# Side-chain changes in a nanobody modelled against nucleoid-associated protein A2Y70_08835

The starting design is a 121-residue nanobody (VHH) that sets all three CDR loops and part of its framework against the bacterial nucleoid-associated protein A2Y70_08835. All structures and binding effects here are computed rather than measured, and may be mistaken.

Target sequence: MKNVMDLQKMMKAAKEMQDRLQQELAALRVEGSSGGGMVSLVLDGHKALQSIRIEPEVADKNEVEMLQDLIVAAFNDAAAKVDEALAQKLGGLGGGLKIPGLF

Starting nanobody: DVQLVESGGGLVQAGGSLRLSCAASGFTIGDARMYWGRQAPGKGREWVSDITPGGGWTYYASSVKGRFTISRDNAKNTLYLQMNNLKPEDTALYYCVKDVKDEEGRYKDVWGQGTQVTVSS

In silico complex, binder last:
């Protein structure tokens, strides 16, 4: 390759962009909820669970299946919102670039 | 000024179907997170199904998944619950709910009056 320095510069820029995006994802906080807030929780941009709040009325040992359903719904709600937030950030980064390994 | 009015309940044989409606006024139903709940006599309130603003995602309690479908018609400002393959354990007062968060981030839901569904064996 005749322009080795140009390739190295492009790869450094791509690495810096990836690092910036990863930092933005880790700092992102997205709330999901179910049943009108019976369960609410927070994911980061990597969909890692940060916190969960459960209304005491659904923490009944006789209603464990409903609690499980509410947690699944709240998580999936937050995960969908993370995907929407990521789509907005990728749009702000120039739209046409695909960054491998981010999803 | 937010009001929710449920209808479509009634008495139905096991295995039957009903479609509940929830007419909304005072807000645009497509902008709100809505859910259906139910309460049988002597039992606590039970969550049935959520629908997100814009209608992109729906969520169901496992007890109704595959039998019930939540939907809305934004032109009619109306939320629906299609209930198929009804069972006696589905007997309850069904109500629609609008999720509202106050200024402090706490959920302060707005409820309809409910419509009775009774499933006989």
């Amino acid at each position: 390759m005749k322009n080795v320095m140009d390739l190295q510069k492009m790869m450094k820029a791509a690495k810096e962009m990836q690092d910036r995006l990863q930092q933005e994802l880790a700092a992102l906080r997205v709330e999901g909820s179910s049943g009108g807030g019976m369960v609410s929780l927070v994911l980061d941009g990597h969909k890692a669970l940060q916190s969960i709040r459960i209304e005491p009325e659904v923490a009944d040992k006789n209603e464990v299946e409903m609690l499980q359903d509410l947690i699944v719904a709240a998580f999936n709600d937050a995960a969908a919102k993370v995907d929407e937030a990521l789509a907005q950030k990728l749009g702000g980064l120039g739209g046409g670039l695909k960054i491998p390994g981010l999803f | 000024d937010v009001q929710l009015v449920e209808s479509g309940g009634g008495l139905v044989q096991a295995g039957g179907s009903l479609r509940l409606s929830c007419a909304a006024s005072g807000f645009t139903i497509g902008d709100a997170r809505m859910y259906w709940g139910r309460q049988a006599p002597g039992k606590g309130r039970e969550w049935v199904s959520d629908i997100t603003p814009g209608g992109g995602w729906t969520y169901y309690a496992s007890s109704v998944k595959g039998r019930f479908t939540i939907s809305r018609d934004n032109a009619k400002n109306t939320l629906y619950l299609q209930m198929n393959n009804l069972k006696p354990e589905d007997t309850a007062l069904y109500y629609c709910v609008k999720d509202v968060k106050d200024e402090e981030g706490r959920y302060k839901d707005v409820w309809g009056q409910g419509t009775q569904v009774t499933v006989s064996s």

Numbering runs sequentially along each chain, without an antibody scheme. The site centers on the target's glycine loop, G35 to G37, which binder residues Y35, W47, D50, D99, Y107 and D109 surround. Binder R33, K101 and Y107 reach the adjoining target strand at E31 and S33. Along the target's helical surface, from M66 to A80, lie binder E46, W47, W57, Y59 and S62. Each variant is built on and compared with the baseline, the best design so far.

## D50->G

What happens when D50 in the binder's CDR2 becomes glycine? Predicted affinity decreases sharply, and the starting design remains the baseline. The aspartate hydrogen-bonds to the backbone of target G35, whereas the variant has no reliable placement on the target. A glycine loop offers mostly backbone, so removing a side chain that engages it plausibly removes an anchor.

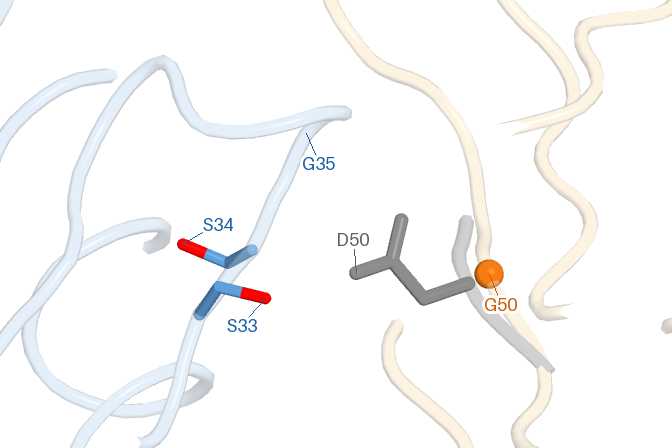
D50->G is laid onto the earlier pose, with the old residue in gray, the new in orange, and target S33, S34 and G35 in blue. In every panel, a dashed line is a polar contact in that particular model; only those that persist from model to model count as bonds in the text.

## D109->Y

How does the binder fare with tyrosine in place of D109 in CDR3? By the model it is much less likely to bind, so the change is dropped. D109 rests against target G36, and with tyrosine no dependable complex emerges. An aromatic ring may be too bulky this close to the loop.

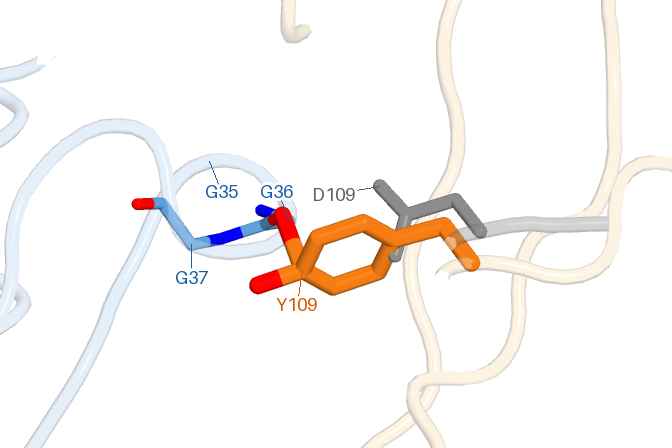
D109->Y is shown beside target G35, G36 and G37.

## D99->T

What does threonine do at binder position 99 in CDR3? It decreases predicted affinity, and D99 stays. The aspartate also lies against target G36, but the variant's position is too uncertain to read contacts from. Threonine is uncharged and branches near the backbone, and either feature could suit this spot poorly.

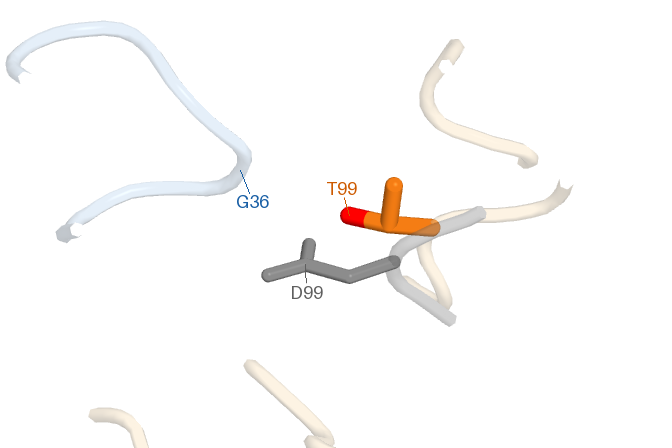
D99->T is overlaid on the earlier pose next to target G36.

## R33->Y

What follows from exchanging R33 in the binder's CDR1 for tyrosine? Binding becomes far less likely in the model, and the baseline stands. Arginine forms a salt bridge with target D77 and a hydrogen bond to the backbone of target S33. The variant cannot be placed with confidence, perhaps because a neutral ring cannot replace that charge pair.

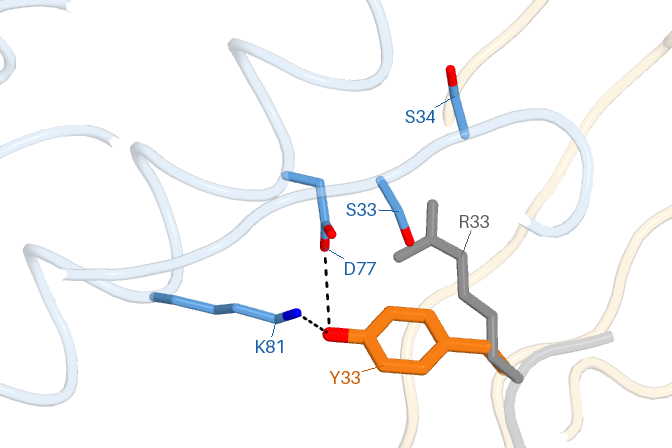
R33->Y appears with target S33, S34, D77 and K81.

## R33->K

How does lysine compare with arginine at binder position 33? Predicted affinity increases, and this variant becomes the baseline. K33 keeps both the salt bridge with target D77 and the bond to the backbone of target S33, and adds a hydrogen bond to the serine itself. Arginine's close approach to the positively charged target K81 also disappears. Lysine's more compact charged tip probably preserves the attraction while easing the repulsion.

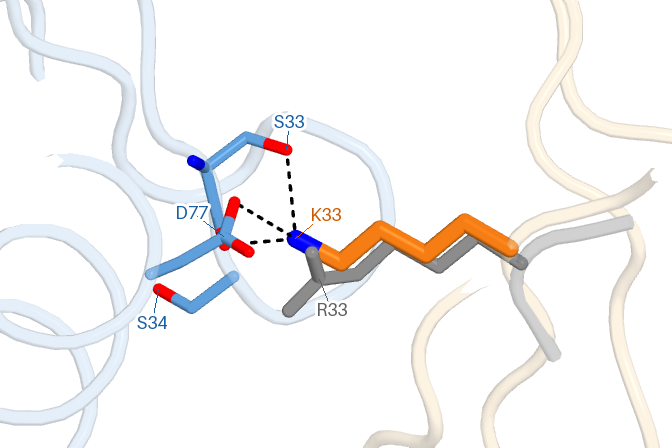
R33->K is drawn with target S33, S34 and D77.

## D50->N

What is the effect of turning binder D50 into its amide, asparagine? There is a large decrease in predicted affinity, so D50 is retained. In this baseline it touches target S34 and hydrogen-bonds to the backbone of target G35, while the variant has no well-defined binding mode. Asparagine is almost the same size, which suggests that the carboxylate matters, perhaps as a strong acceptor for a backbone NH.

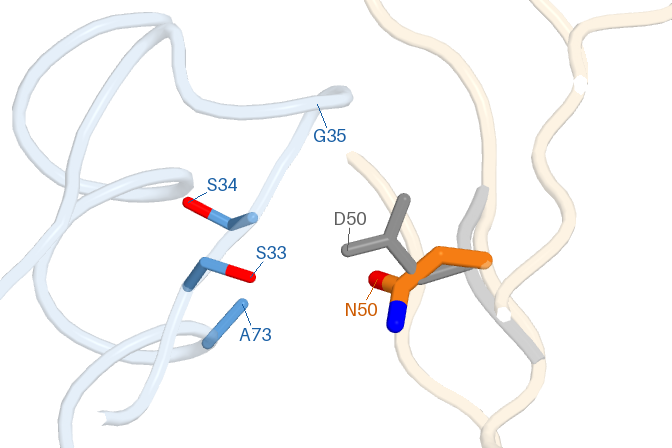
D50->N is superimposed on the earlier pose near target S33, S34, G35 and A73.

## K101->N

What happens if K101 in the binder's CDR3 becomes asparagine? The model makes this variant much less likely to bind, and it is set aside. K101 forms a salt bridge with E31 on the target strand, and without the lysine no trustworthy arrangement appears. Asparagine is shorter and neutral, so it probably lacks both the reach and the charge to hold that glutamate.

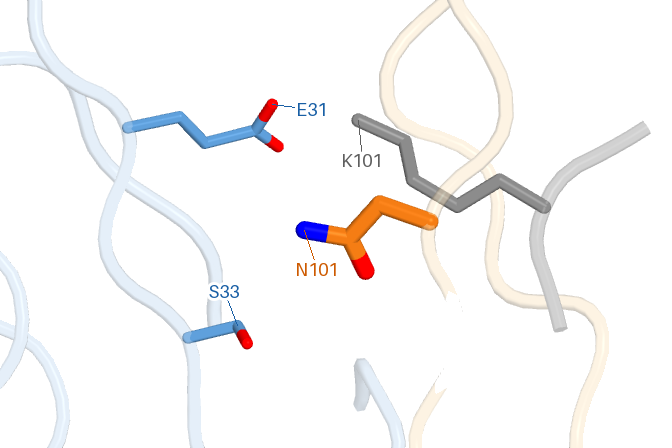
K101->N is shown with target E31 and S33.

## D50->Y

How does a tyrosine behave at binder position 50? Predicted affinity decreases steeply, leaving the baseline unchanged. The aspartate's contacts with target S34 and G35 give way to a complex too uncertain to interpret. Losing the carboxylate may be enough to explain this, and the ring could also crowd the loop.

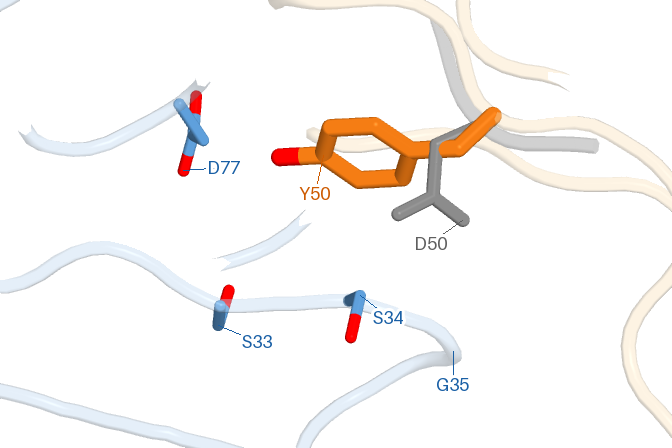
D50->Y is laid onto the earlier pose beside target S33, S34, G35 and D77.

## Y59->R

What comes of replacing Y59 in the binder's CDR2 with arginine? The variant is far less likely to bind, by the model, and Y59 stays. Tyrosine lies against A73, N76 and D77 on the target helix and hydrogen-bonds to the backbone of the latter two. The arginine variant finds no convincing position. Although target D77 offers an opposite charge, a flexible chain seems a poor substitute for a flat ring tipped with a hydroxyl.

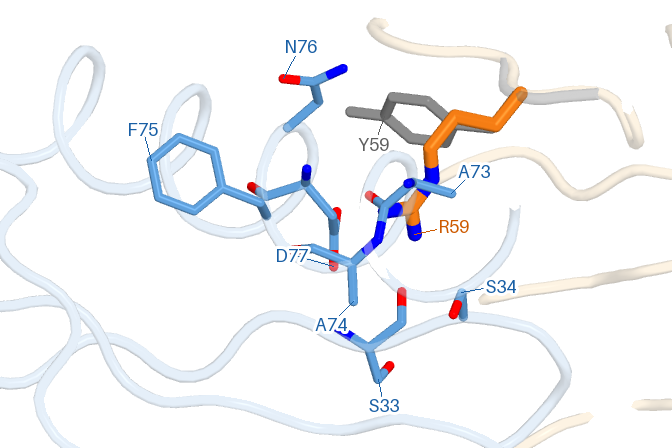
Y59->R is overlaid on the earlier pose with target S33, S34 and A73 through D77.

## D99->E

What does lengthening binder D99 to glutamate do? It increases predicted affinity, and E99 joins K33 in the baseline. The longer side chain keeps the contact with target G36 and gains a hydrogen bond to target S33, while binder Y107 loses its own bond to that serine. The extra methylene appears to bring a charged acceptor within reach of the hydroxyl, which may be the better pairing.

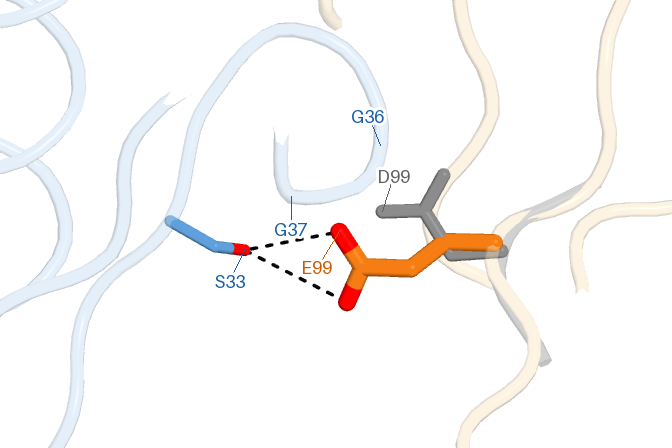
D99->E appears beside target S33, G36 and G37.

## Y107->L

How does the design respond to leucine in place of Y107 in the binder's CDR3? Its predicted affinity decreases, so tyrosine is kept. Y107 hydrogen-bonds to target E31 and covers target G36, G37 and S40. Leucine retains only G37 among these and picks up a contact with target E55. A smaller aliphatic group probably covers the glycine loop less well than a broad ring.

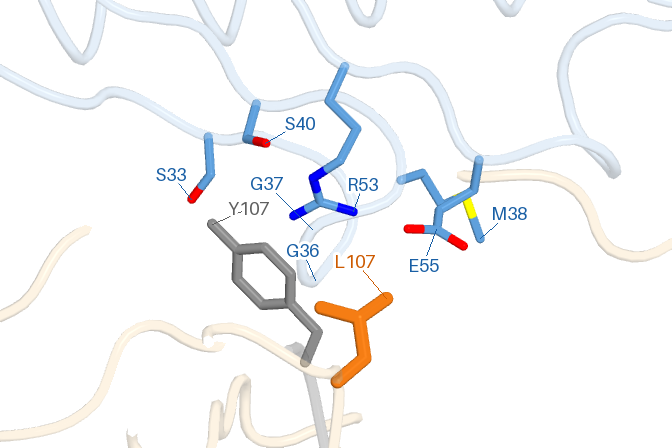
Y107->L is drawn among target residues including G36, G37, S40 and E55.

## D109->N

What happens when binder D109 becomes asparagine? The variant is more likely to bind, according to the model, and N109 is carried forward. Where aspartate simply rests on target G36, asparagine hydrogen-bonds to its backbone. An amide can donate a hydrogen bond to a backbone carbonyl, which a carboxylate cannot, so the gain plausibly comes from adding a donor without adding bulk.

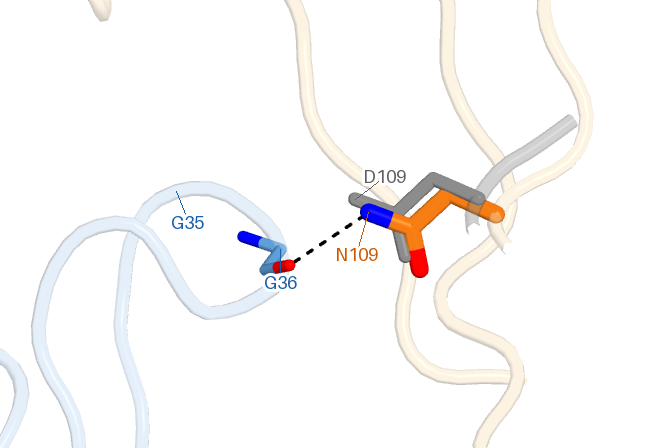
D109->N is shown next to target G35 and G36.

## G55->S

What is the effect of a serine at G55 in the binder's CDR2? Predicted affinity is essentially unchanged, and the baseline keeps glycine. G55 has no consistent contact with the target, and serine only grazes target E84. The position seems too peripheral for such a small addition to matter.

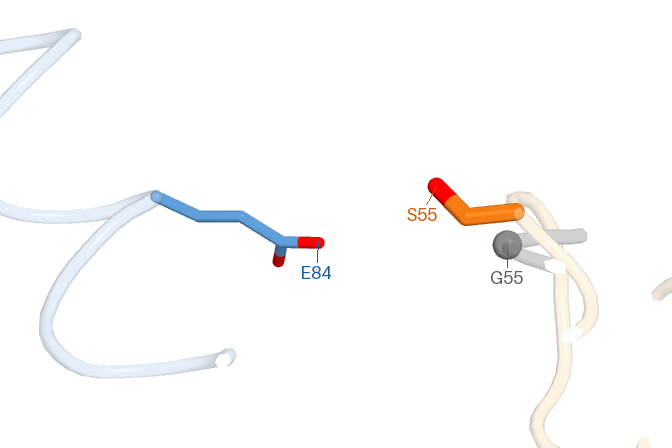
G55->S is pictured with target E84.

## K33->A + D50->H

How does the binder fare with alanine at 33 and histidine at 50 together? Predicted affinity decreases greatly, and neither change is kept. In the baseline, K33 holds target S33 and D77, while D50 engages target S34 and G35. The variant has no reliable placement. Removing both charged groups probably undermines neighboring anchors, though this pair alone cannot apportion the loss.

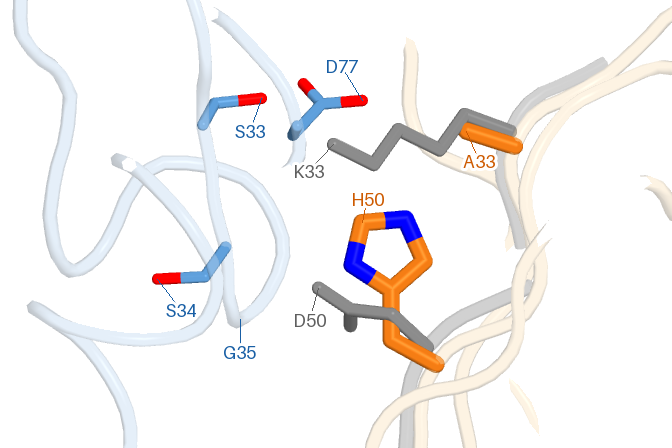
K33->A + D50->H is shown with target S33, S34, G35 and D77.

## D50->T + Y59->R

What results from combining threonine at binder position 50 with arginine at 59? Binding is much less likely by the model, and the baseline holds. The changes remove the aspartate bonded to the target loop and the ring lying on the target helix, and the resulting complex is uncertain. Y59->R causes a large decrease by itself on an earlier baseline, so threonine's share is unknown.

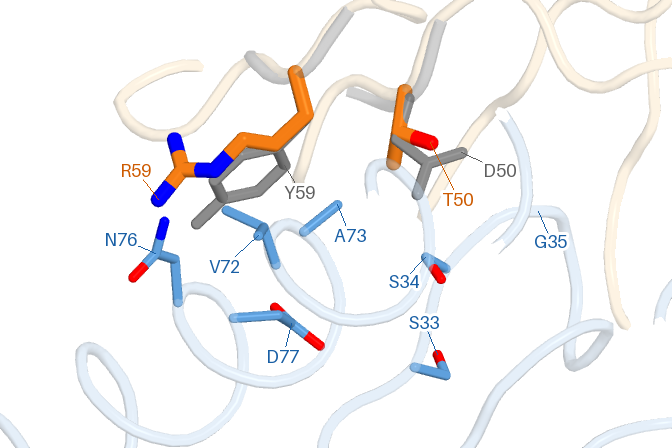
D50->T + Y59->R is superimposed on the earlier pose near target residues including S34, G35, A73, N76 and D77.

## E99->Y + Y107->Q

What happens when the binder's CDR3 takes tyrosine at 99 and glutamine at 107? Predicted affinity decreases, and both changes are dropped. Y99 gives up glutamate's hydrogen bond to target S33, but touches target S34 and G36 and bonds to the backbone of target G35 and G36. Q107 keeps the contact with target G37 and loses those with G36 and S40. The new backbone bonds apparently do not make up for the losses, though neither change is isolated.

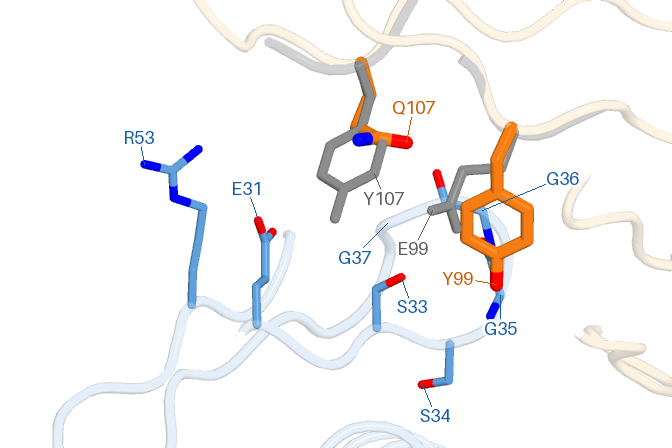
E99->Y + Y107->Q appears with target E31, S33 through G37, and R53.

## D50->H

What does histidine at binder position 50 do on its own? It makes binding less likely in the model, so D50 remains. Histidine still touches target S34 and reaches target A73, but the hydrogen bond to the backbone of target G35 is gone, again suggesting a need for the carboxylate. The decrease is smaller than for K33->A + D50->H on the same baseline, implying that losing the lysine adds to the cost of that pair.

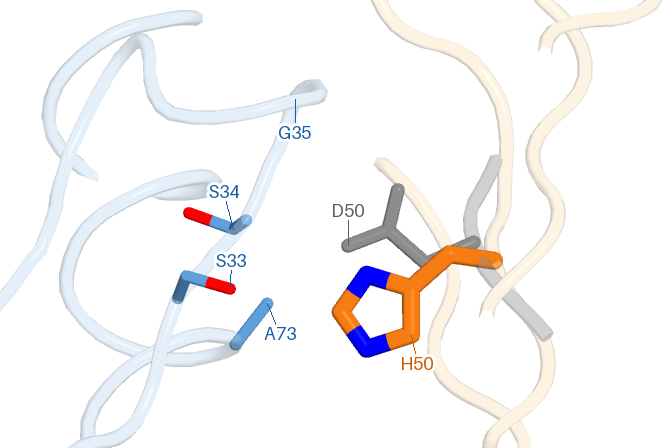
D50->H is drawn beside target S33, S34, G35 and A73.

## Y35->T + W57->I

How does the binder fare with threonine replacing Y35 in CDR1 and isoleucine replacing W57 in CDR2? Predicted affinity increases, and both changes enter the baseline. Binder Y35 touches target G35 and G36 and hydrogen-bonds to the G35 backbone. T35 still touches that glycine but bonds to the backbone of target G36 instead. Binder I57 only brushes target A80, where tryptophan rests against it, and binder E99 loses its contact with target G36. These mostly lighter contacts do not readily explain the gain, and neither change can be credited alone.

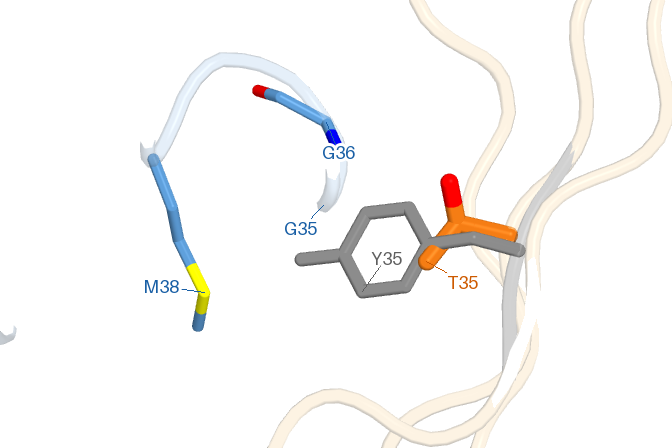
Y35->T is shown with target G35, G36 and M38.

## R33->K + Y35->T + W57->I + D99->E + D109->N

These changes together give the best design of the series. By the model it is far more likely to bind than the starting design, and its interface is predicted with confidence.

Final nanobody: DVQLVESGGGLVQAGGSLRLSCAASGFTIGDAKMTWGRQAPGKGREWVSDITPGGGITYYASSVKGRFTISRDNAKNTLYLQMNNLKPEDTALYYCVKEVKDEEGRYKNVWGQGTQVTVSS

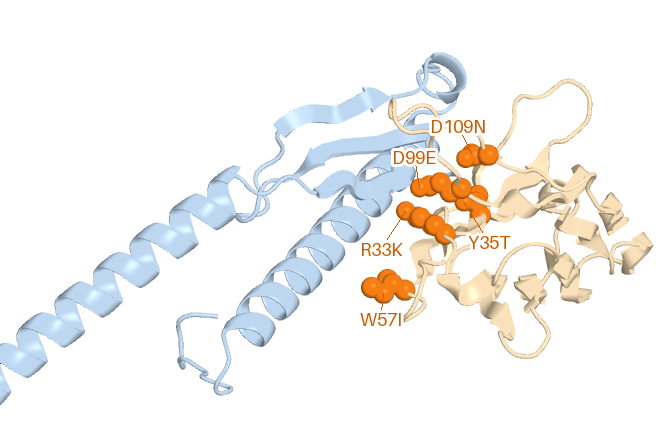
The whole final complex shows the target in pale blue and the binder in pale orange, with side chains that differ from the start as orange spheres.

## What this target wants from a binder

Around the target's glycine loop, the predictions favor compact polar side chains that bond to backbone. Aspartate at binder position 50 outranks every replacement tried, and asparagine is preferred at 109. Threonine at 35 fits the pattern, although it is tested only alongside isoleucine at 57.

Beside the loop, they favor charged side chains with suitable reach: binder K33 for target D77 and S33, binder K101 for target E31, and binder E99 for target S33. Tyrosine is preferred at binder 59 against the helix and at 107 over the glycines. The framework also contributes, with binder R45 pairing with target E57, E46 touching target M66, W47 spanning loop and helix, and S62 bonding to target D69, though no variant tests these positions.

The predictions argue against replacing binder D50, removing the positive charge at 33 or 101, putting threonine at 99 or a bulky ring at 109, and giving up the rings at 59 and 107.